The target is Skp, a bacterial periplasmic chaperone that protects unfolded outer membrane proteins. The site is an almost entirely helical surface that mixes hydrophobic, polar and charged side chains, and the binder is a nanobody (VHH). All structures and shifts in binding described here are computational predictions, not experimental observations.

Target sequence: MKKMVLTAAAAIFATWSVGAFADHVGVVDMKAIFTSSPKVKEIKAQLEKQFDPQKEHLQKMAQALQLDVQNYQKNKTVMNKKELSDAQEKITKQEDAFREGQSQFQQDIFKAQNDQLQQFMESVKSAVAIVAKKDQLDLVIPSNDVLYTKDTMDITKAVLENLK

Starting binder sequence: QVQLVESGGGLVQPGGSLRLSCAASGFLFSYVRMTWVRQAPGKGPEWIADITPGGSTYRDDSTKGRFTISRDNAKNTLYLQMTSLKPEDTALYYCTAASILYRDGYEGPGFRGPGTQVTVSS

The predicted pose of the binder on its target:
């Protein structure tokens, strides 16, 4: 009777001792990092400033192409064979130029975004390392893998403060 | 260097199934919205489905639940599971990676791969 009670009590204490290792883990809400970081807001503004002129240029090309197509449709019944061929060739060249310009625009934006995101993620990794050293954490994991965490394990605010 | 490489296309009978894959490299795949698009001969590009970084999916009603988009962020791979295939599904299928920070990706499709051909014929 007493030996079985002592064995059960020892098992309970051993279980609680294993739970103490959870204090060496930090959790980061990466969605909050992306939505709340002033640096991400600056990246968005920088991309708009860099690429809005190219967007406006492409919009003008599209408007000019639309006008030329409308004029072709309006006048084609009174054009001779050479006039039809010349108009169709011009429109085809404009379509090809617009398509190439739009493709280049999309590639350039994606590459610029990718470069900025990679630099930002290096900054996040560095900020996490600073906080982990200060708090003596062994592991930091993103919150999307966690069903429950105590507020004391959530280091998101501290990481944000080290991103300034 | 950014790369997207589609695979899993081929010839299949009507009613059949295919699973397309899109292998991504050179960018932070797990933080990028991904899309499947198809283009049949003589037609414009047709949007099929989107999947967010967090796994939320959006798809076109015309495929009516026959196509399921998914992603494996650990493998940097996007998937399209296609079932109950019809001859009208014959097209070049390609994936795109969105430019989500410039005006929330409003300005059209992002970076695209070369695509994989799907042919549904008896």
């Amino acid at each position: 009777m007493k030996k079985m009670v002592l064995t059960a009590a020892a098992a309970i204490f051993a279980t609680w001792s294993v739970g103490a290792f959870a204090d060496h883990v930090g959790v980061v809400d990466m969605k909050a990092i992306f939505t709340s970081s002033p640096k991400v807001k600056e990246i968005k503004a920088q991309l708009e400033k860099q690429f809005d002129p190219q967007k406006e240029h492409l919009q003008k090309m599209a408007q000019a192409l639309q006008l030329d197509v409308q004029n072709y449709q309006k006048n084609k019944t009174v054009m001779n064979k050479k006039e039809l061929s010349d108009a169709q060739e011009k429109i085809t060249k404009q379509e090809d130029a617009f398509r190439e310009g739009q493709s280049q625009f999309q590639q350039d934006i994606f590459k610029a975004q990718n470069d900025q995101l990679q630099q930002f993620m290096e900054s996040v990794k560095s900020a996490v390392a600073i906080v982990a050293k200060k708090d003596q954490l062994d592991l930091v994991i993103p919150s999307n893998d966690v069903l429950y965490t105590k507020d004391t394990m959530d280091i998101t605010k501290a990481v944000l403060e080290n991103l300034k | 260097q950014v790369q997207l490489v589609e695979s899993g296309g081929g010839l299949v009978q009507p009613g059949g199934s295919l699973r397309l894959s899109c292998a991504a490299s050179g960018f932070l795949f797990s933080y990028v919205r991904m899309t499947w698009v198809r283009q049949a001969p003589g037609k414009g590009p047709e949007w099929i489905a989107d999947i967010t970084p967090g796994g939320s999916t959006y798809r076109d009603d015309s495929t009516k639940g026959r196509f399921t988009i998914s992603r494996d962020n650990a493998k940097n791979t996007l998937y399209l599971q296609m079932t109950s295939l019809k001859p009208e599904d014959t097209a070049l299928y390609y994936c795109t990676a969105a430019s989500i920070l410039y005006r929330d990706g409003y300005e059209g499709p992002g970076f695209r791969g070369p695509g994989t051909q799907v042919t549904v014929s008896s």

Residues are numbered sequentially along each chain, not by an antibody scheme. Each mutant is built on and compared with the reference, the best design so far, which is initially the starting binder.

F111M, in CDR3, is predicted to be a neutral change. Methionine lies against target F110 as the phenylalanine does, suggesting that this contact does not require an aromatic ring. The reference keeps F111.

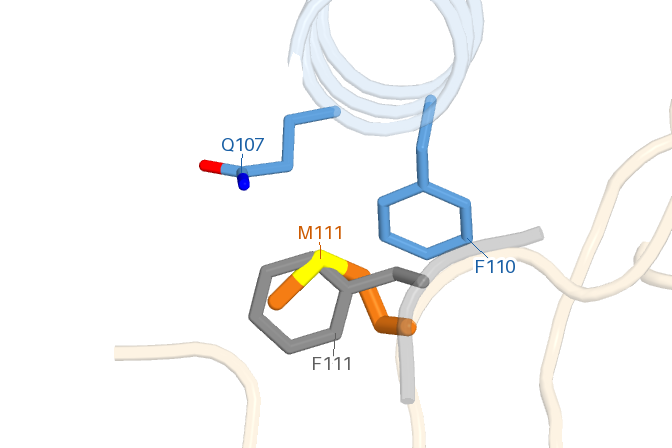
F111M is shown with target Q107 and F110, with the old side chain gray, the new one orange and target residues blue. The close-ups each come from a single predicted structure, whose polar contacts are dashed; only those that persist from model to model count as bonds in the text.

Versus the reference, the CDR3 mutant R103N is predicted to be an equally good binder. Arginine touches target E48 and forms a salt bridge with D52, but sits near the like charge of K55. Asparagine instead makes a backbone hydrogen bond to target K55, and binder F111 gains contact with target Q107. Losing an attraction and a repulsion together may cancel out, and R103 stays.

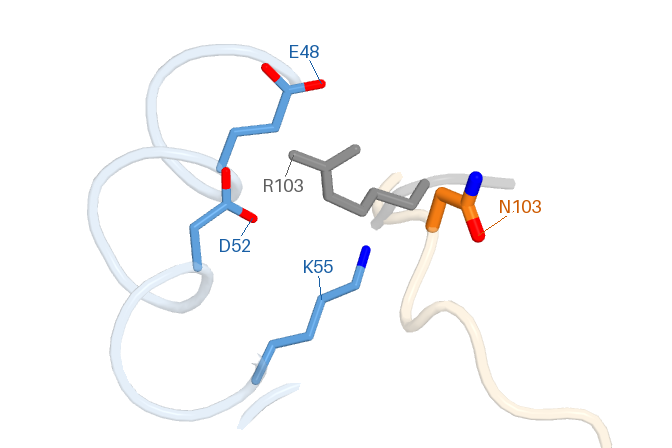
R103N is shown with target E48, D52 and K55.

On this prediction, L101F in CDR3 would make binding stronger. Leucine contacts target K44, Q113 and L117, with a backbone hydrogen bond to Q113. Phenylalanine keeps these and also reaches target F34, V40, I43, L47 and Q116, probably filling this largely hydrophobic pocket more completely. The mutant becomes the reference.

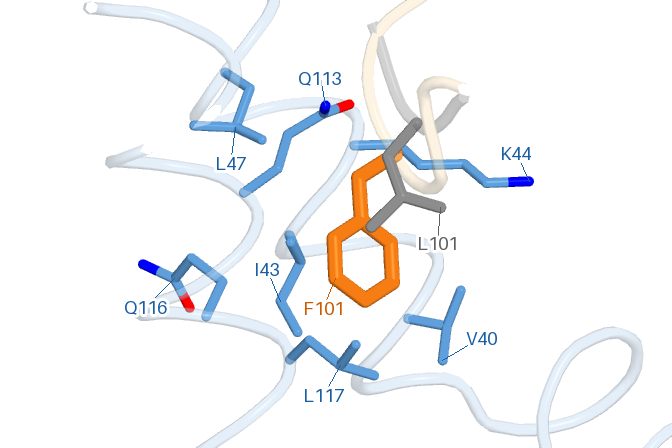
L101F is shown with target V40, I43, K44, L47, Q113, Q116 and L117.

The CDR3 mutant G105Y has a computed affinity similar to that of the reference. Neither glycine nor tyrosine makes a lasting contact with the target, so the added ring appears to contribute nothing. It is not carried forward.

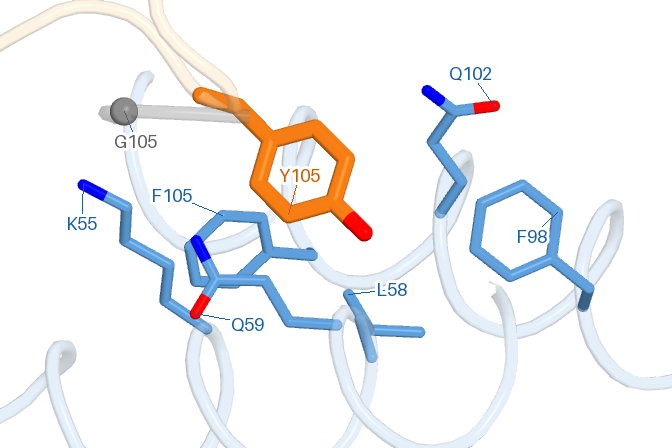
G105Y is shown with target K55, L58, Q59, F98, Q102 and F105.

The change F101W is expected to make the binder's hold far looser. Phenylalanine sits among target V40, I43, L47, L117 and their neighbours, whereas the tryptophan mutant cannot be placed reliably on the target. The larger indole may exceed the room in the pocket, and F101 stays.

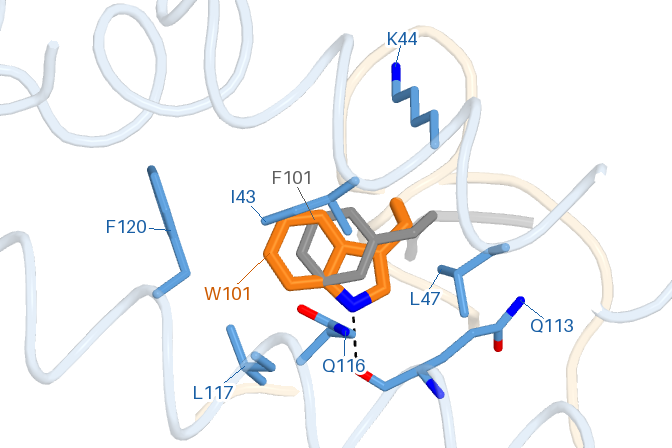
F101W is shown with target I43, K44, L47, Q113, Q116, L117 and F120.

After Y102Q, in CDR3, the binder shows a predicted gain in affinity. Tyrosine rests against target L47, E48, F51, F105 and I109 and hydrogen-bonds to D52, while glutamine only grazes target K44 and Q113. Binder V2, V32 and S99 gain contacts with target K111, F110 and Q113, respectively. However, binder I100 and F101 lose their backbone hydrogen bonds to target Q113, and F101 leaves target F34. The local contacts do not explain the gain, which may reflect a resettling of the loop. The reference is now L101F/Y102Q.

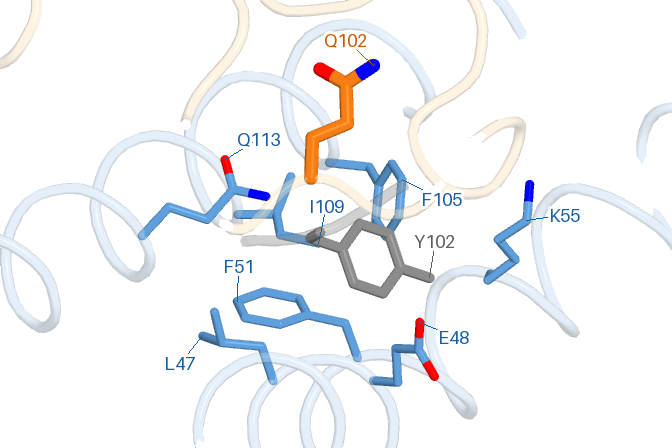
Y102Q is shown with target L47, E48, F51, K55, F105, I109 and Q113.

R103L is a predicted setback. In this reference the arginine forms a salt bridge with target E48. Leucine trades it for contacts with target K44, L47, E48, I109 and Q113. Among other shifts, binder I100 leaves target F34, and binder Y106 loses its backbone hydrogen bond to target K55. Since asparagine is tolerated in the starting design, the cost may come from a nonpolar side chain rearranging the loop as much as from the lost charge. R103 is retained.

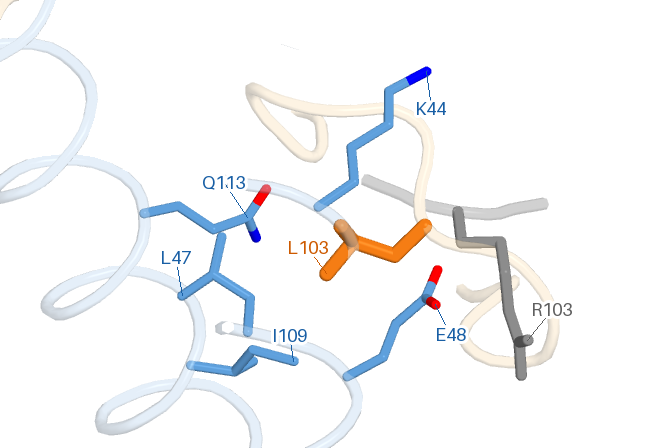
R103L is shown with target K44, L47, E48, I109 and Q113.

Against the reference, the CDR3 mutant S99Q is modelled as a much weaker binder. Serine fits against target Q113, which glutamine hardly reaches. Binder I100 moves from target F34 to F110 and Q113, and binder V2 and V32 lose their contacts with target K111 and F110, respectively. The longer side chain seems to displace the loop, and S99 stays.

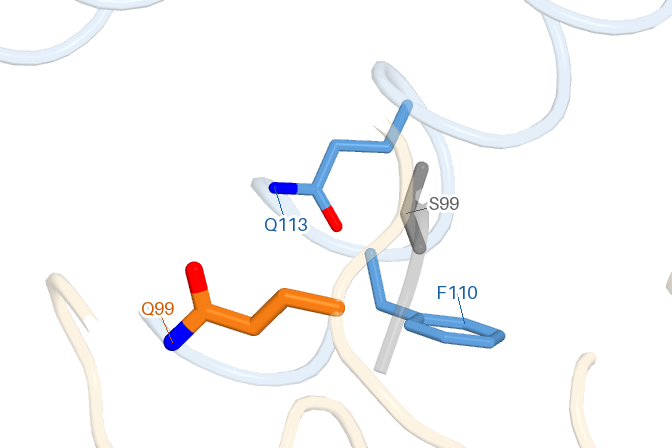
S99Q is shown with target F110 and Q113.

By this prediction, P109T in CDR3 would weaken binding. Proline touches target Q102, but threonine has no stable partner. Binder Y106 also loses its contact and hydrogen bond with target E48, and binder V2 leaves target K111. The proline ring may hold this stretch of loop in shape, and it is kept.

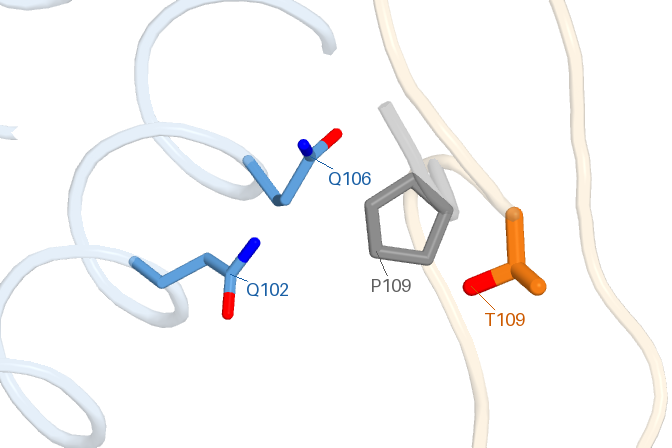
P109T is shown with target Q102 and Q106.

The CDR1 mutant F27I has a lower computed affinity than the reference. Both side chains contact target F110 and N114, although binder Y106 loses target F51 in the mutant. The local contacts leave the result unexplained, but a flat ring may meet target F110 better than a branched chain does. F27 stays.

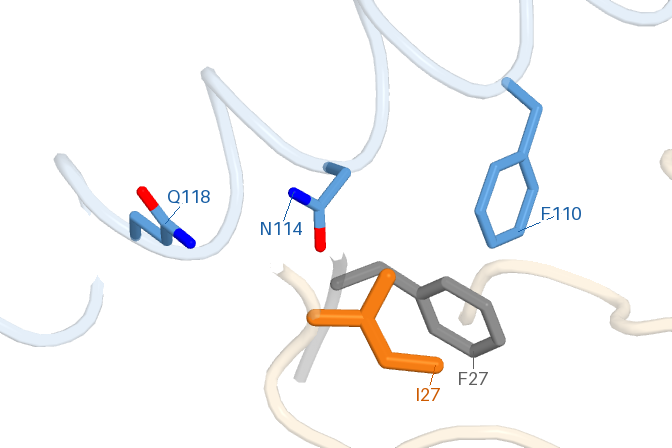
F27I is shown with target F110, N114 and Q118.

The change F111I is expected to loosen the binder's hold. Isoleucine keeps the contacts with target Q106, Q107 and F110, yet binder I100 loses target L117 and binder P109 loses target Q102. Given that methionine is tolerated in the starting design, branching close to the backbone is a likelier cause than the missing ring. The reference is unchanged.

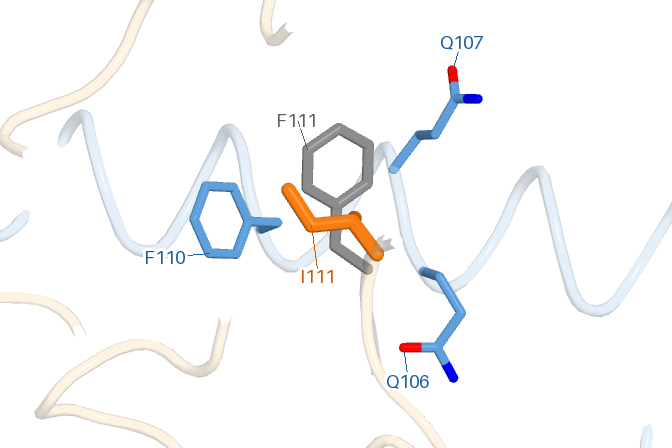
F111I is shown with target Q106, Q107 and F110.

After P109S, the binder shows a loss in predicted affinity. Like threonine, serine gives up the contact with target Q102, and binder Y106 again lets go of target E48. Binder I100 also loses target L117. The shared pattern supports a shaping role for proline, which remains in place.

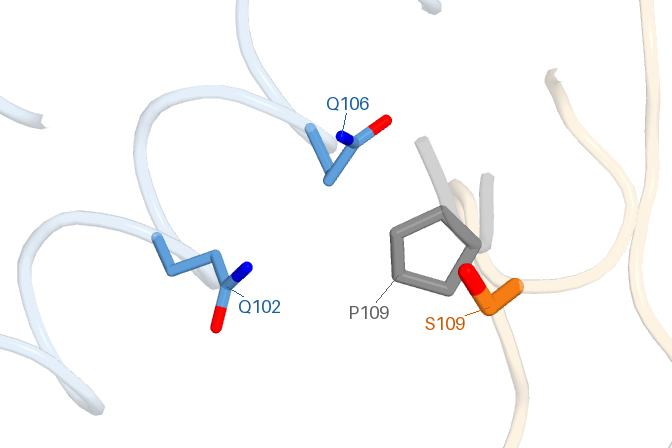
P109S is shown with target Q102 and Q106.

F27W is predicted to be a large setback. Phenylalanine lies against target F110 and N114, but with tryptophan no dependable model of the complex emerges. Taken with F27I, this suggests a space matched to the size and shape of phenylalanine, which is retained.

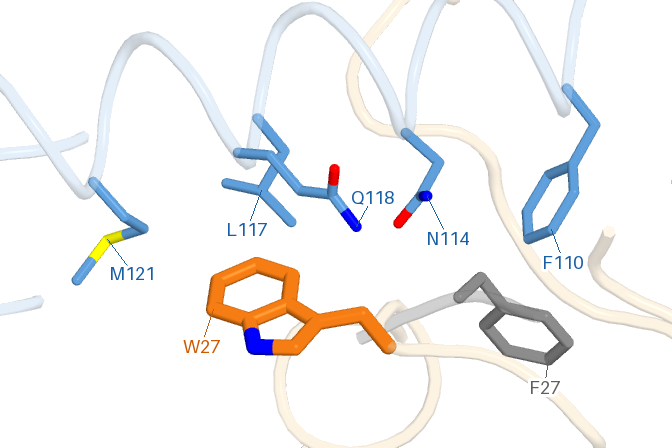
F27W, laid onto the earlier design's pose, is shown with target F110, N114, L117, Q118 and M121.

Versus the reference, A97R at the base of CDR3 is predicted to be a far weaker binder. Alanine sits directly against target F110, and the arginine mutant's position on the target is uncertain. A long, charged side chain is probably hard to accommodate beside that ring. A97 stays.

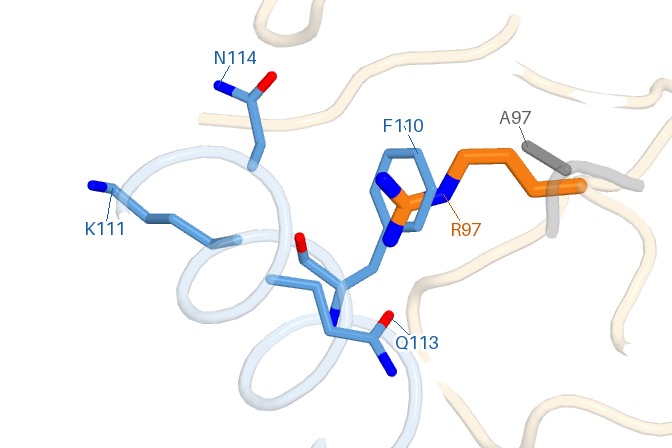
A97R, laid onto the earlier design's pose, is shown with target F110, K111, Q113 and N114.

On this prediction, L28N in CDR1 would make binding weaker. The backbone hydrogen bond to target N114 survives, but leucine's contacts with target L117 and Q118 disappear. Nearby, binder Y31 moves from target F34 to Q118 and K125, and binder V32 leaves target F110. A polar amide is likely a poor partner for target L117, and L28 is kept.

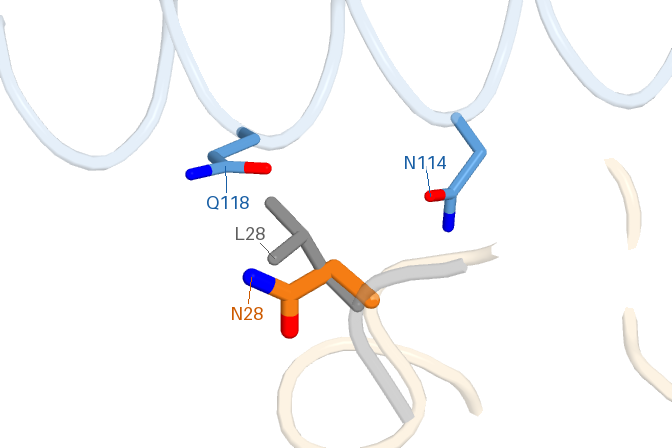
L28N is shown with target N114 and Q118, with the old binder laid onto the new pose.

The CDR3 mutant I100P has a higher computed affinity than the reference. Proline touches target F34 and L117 just as isoleucine does, while binder F101 regains target F34 and gives up L47. With such similar contacts, the benefit may come from proline restricting the backbone to a suitable conformation. The reference becomes I100P/L101F/Y102Q.

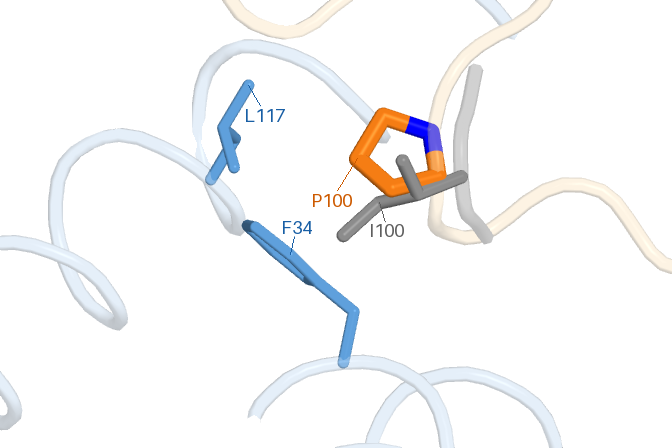
I100P is shown with target F34 and L117.

The change F101L is expected to leave the hold neither tighter nor looser. Leucine keeps target V40, I43, Q113, Q116 and L117 but loses F34 and F120, and binder P109 leaves target Q102. The earlier advantage of phenylalanine thus seems to depend on the surrounding loop, which now carries P100 and Q102. The reference retains F101.

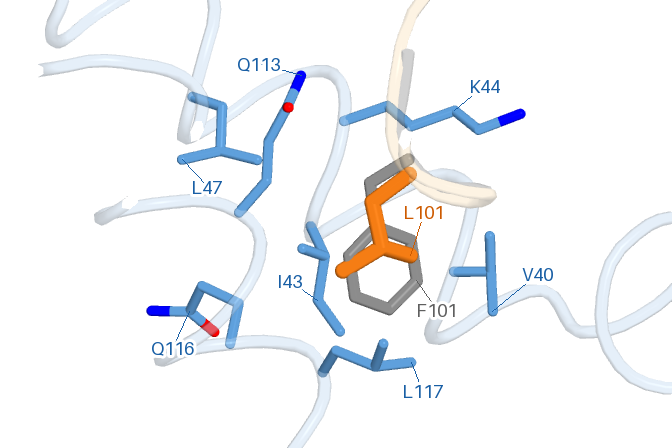
F101L is shown with target V40, I43, K44, L47, Q113, Q116 and L117.

After G54D, in CDR2, predicted affinity is on a par with the reference. Both glycine and aspartate only brush N144 in a target loop, so the added charge probably has little to act on. The change is not kept.

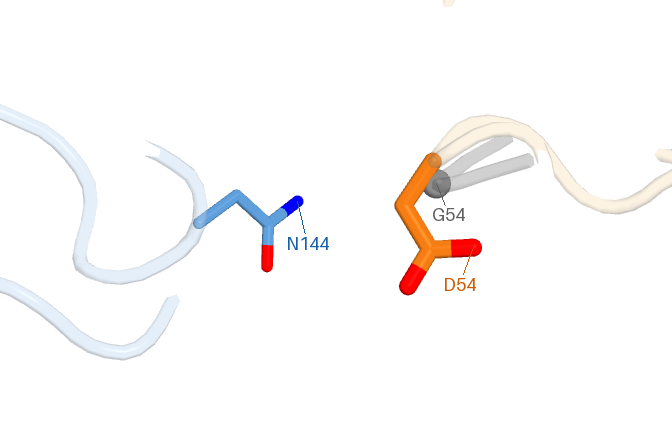
G54D is shown with target N144.

The best design overall is I100P/L101F/Y102Q. It is predicted to bind far better than the starting binder, and its interface is modelled with confidence.

Final binder sequence: QVQLVESGGGLVQPGGSLRLSCAASGFLFSYVRMTWVRQAPGKGPEWIADITPGGSTYRDDSTKGRFTISRDNAKNTLYLQMTSLKPEDTALYYCTAASPFQRDGYEGPGFRGPGTQVTVSS

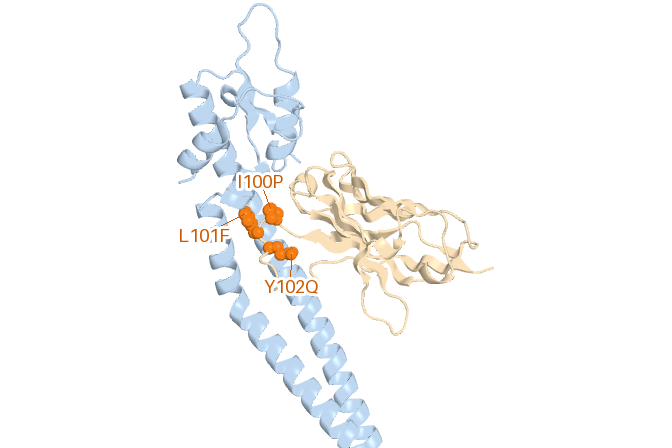
The whole final complex is shown with the target pale blue, the binder pale orange and the side chains that differ from the start as orange spheres.

The predictions favor a binder that covers two hydrophobic areas of Skp. Target F110 is surrounded by binder V2, F27, V32, A97 and F111, with phenylalanine preferred at 27, a small side chain at 97, and phenylalanine or possibly methionine at 111. The area around target F34, V40, I43 and L117 is best met by leucine at binder position 28, proline at 100, and phenylalanine at 101, where leucine does about as well in the final loop.

Along the rest of CDR3, the predictions favor a small serine at 99, glutamine over tyrosine at 102, a polar or charged residue at 103, and proline at 109. In this arrangement binder R103 pairs with target E48, and binder Y106 lies against target F51, F105 and I109 while hydrogen-bonding to D52. Backbone hydrogen bonds to target Q106 and N114 add to the interface, whereas the changes tried at binder positions 54 and 105 make little difference.

The largest predicted penalties come from extra bulk in the binder: tryptophan at 27 or 101, arginine at 97 and glutamine at 99. Isoleucine at 27 or 111, asparagine at 28, leucine at 103, and serine or threonine at 109 are also disfavored.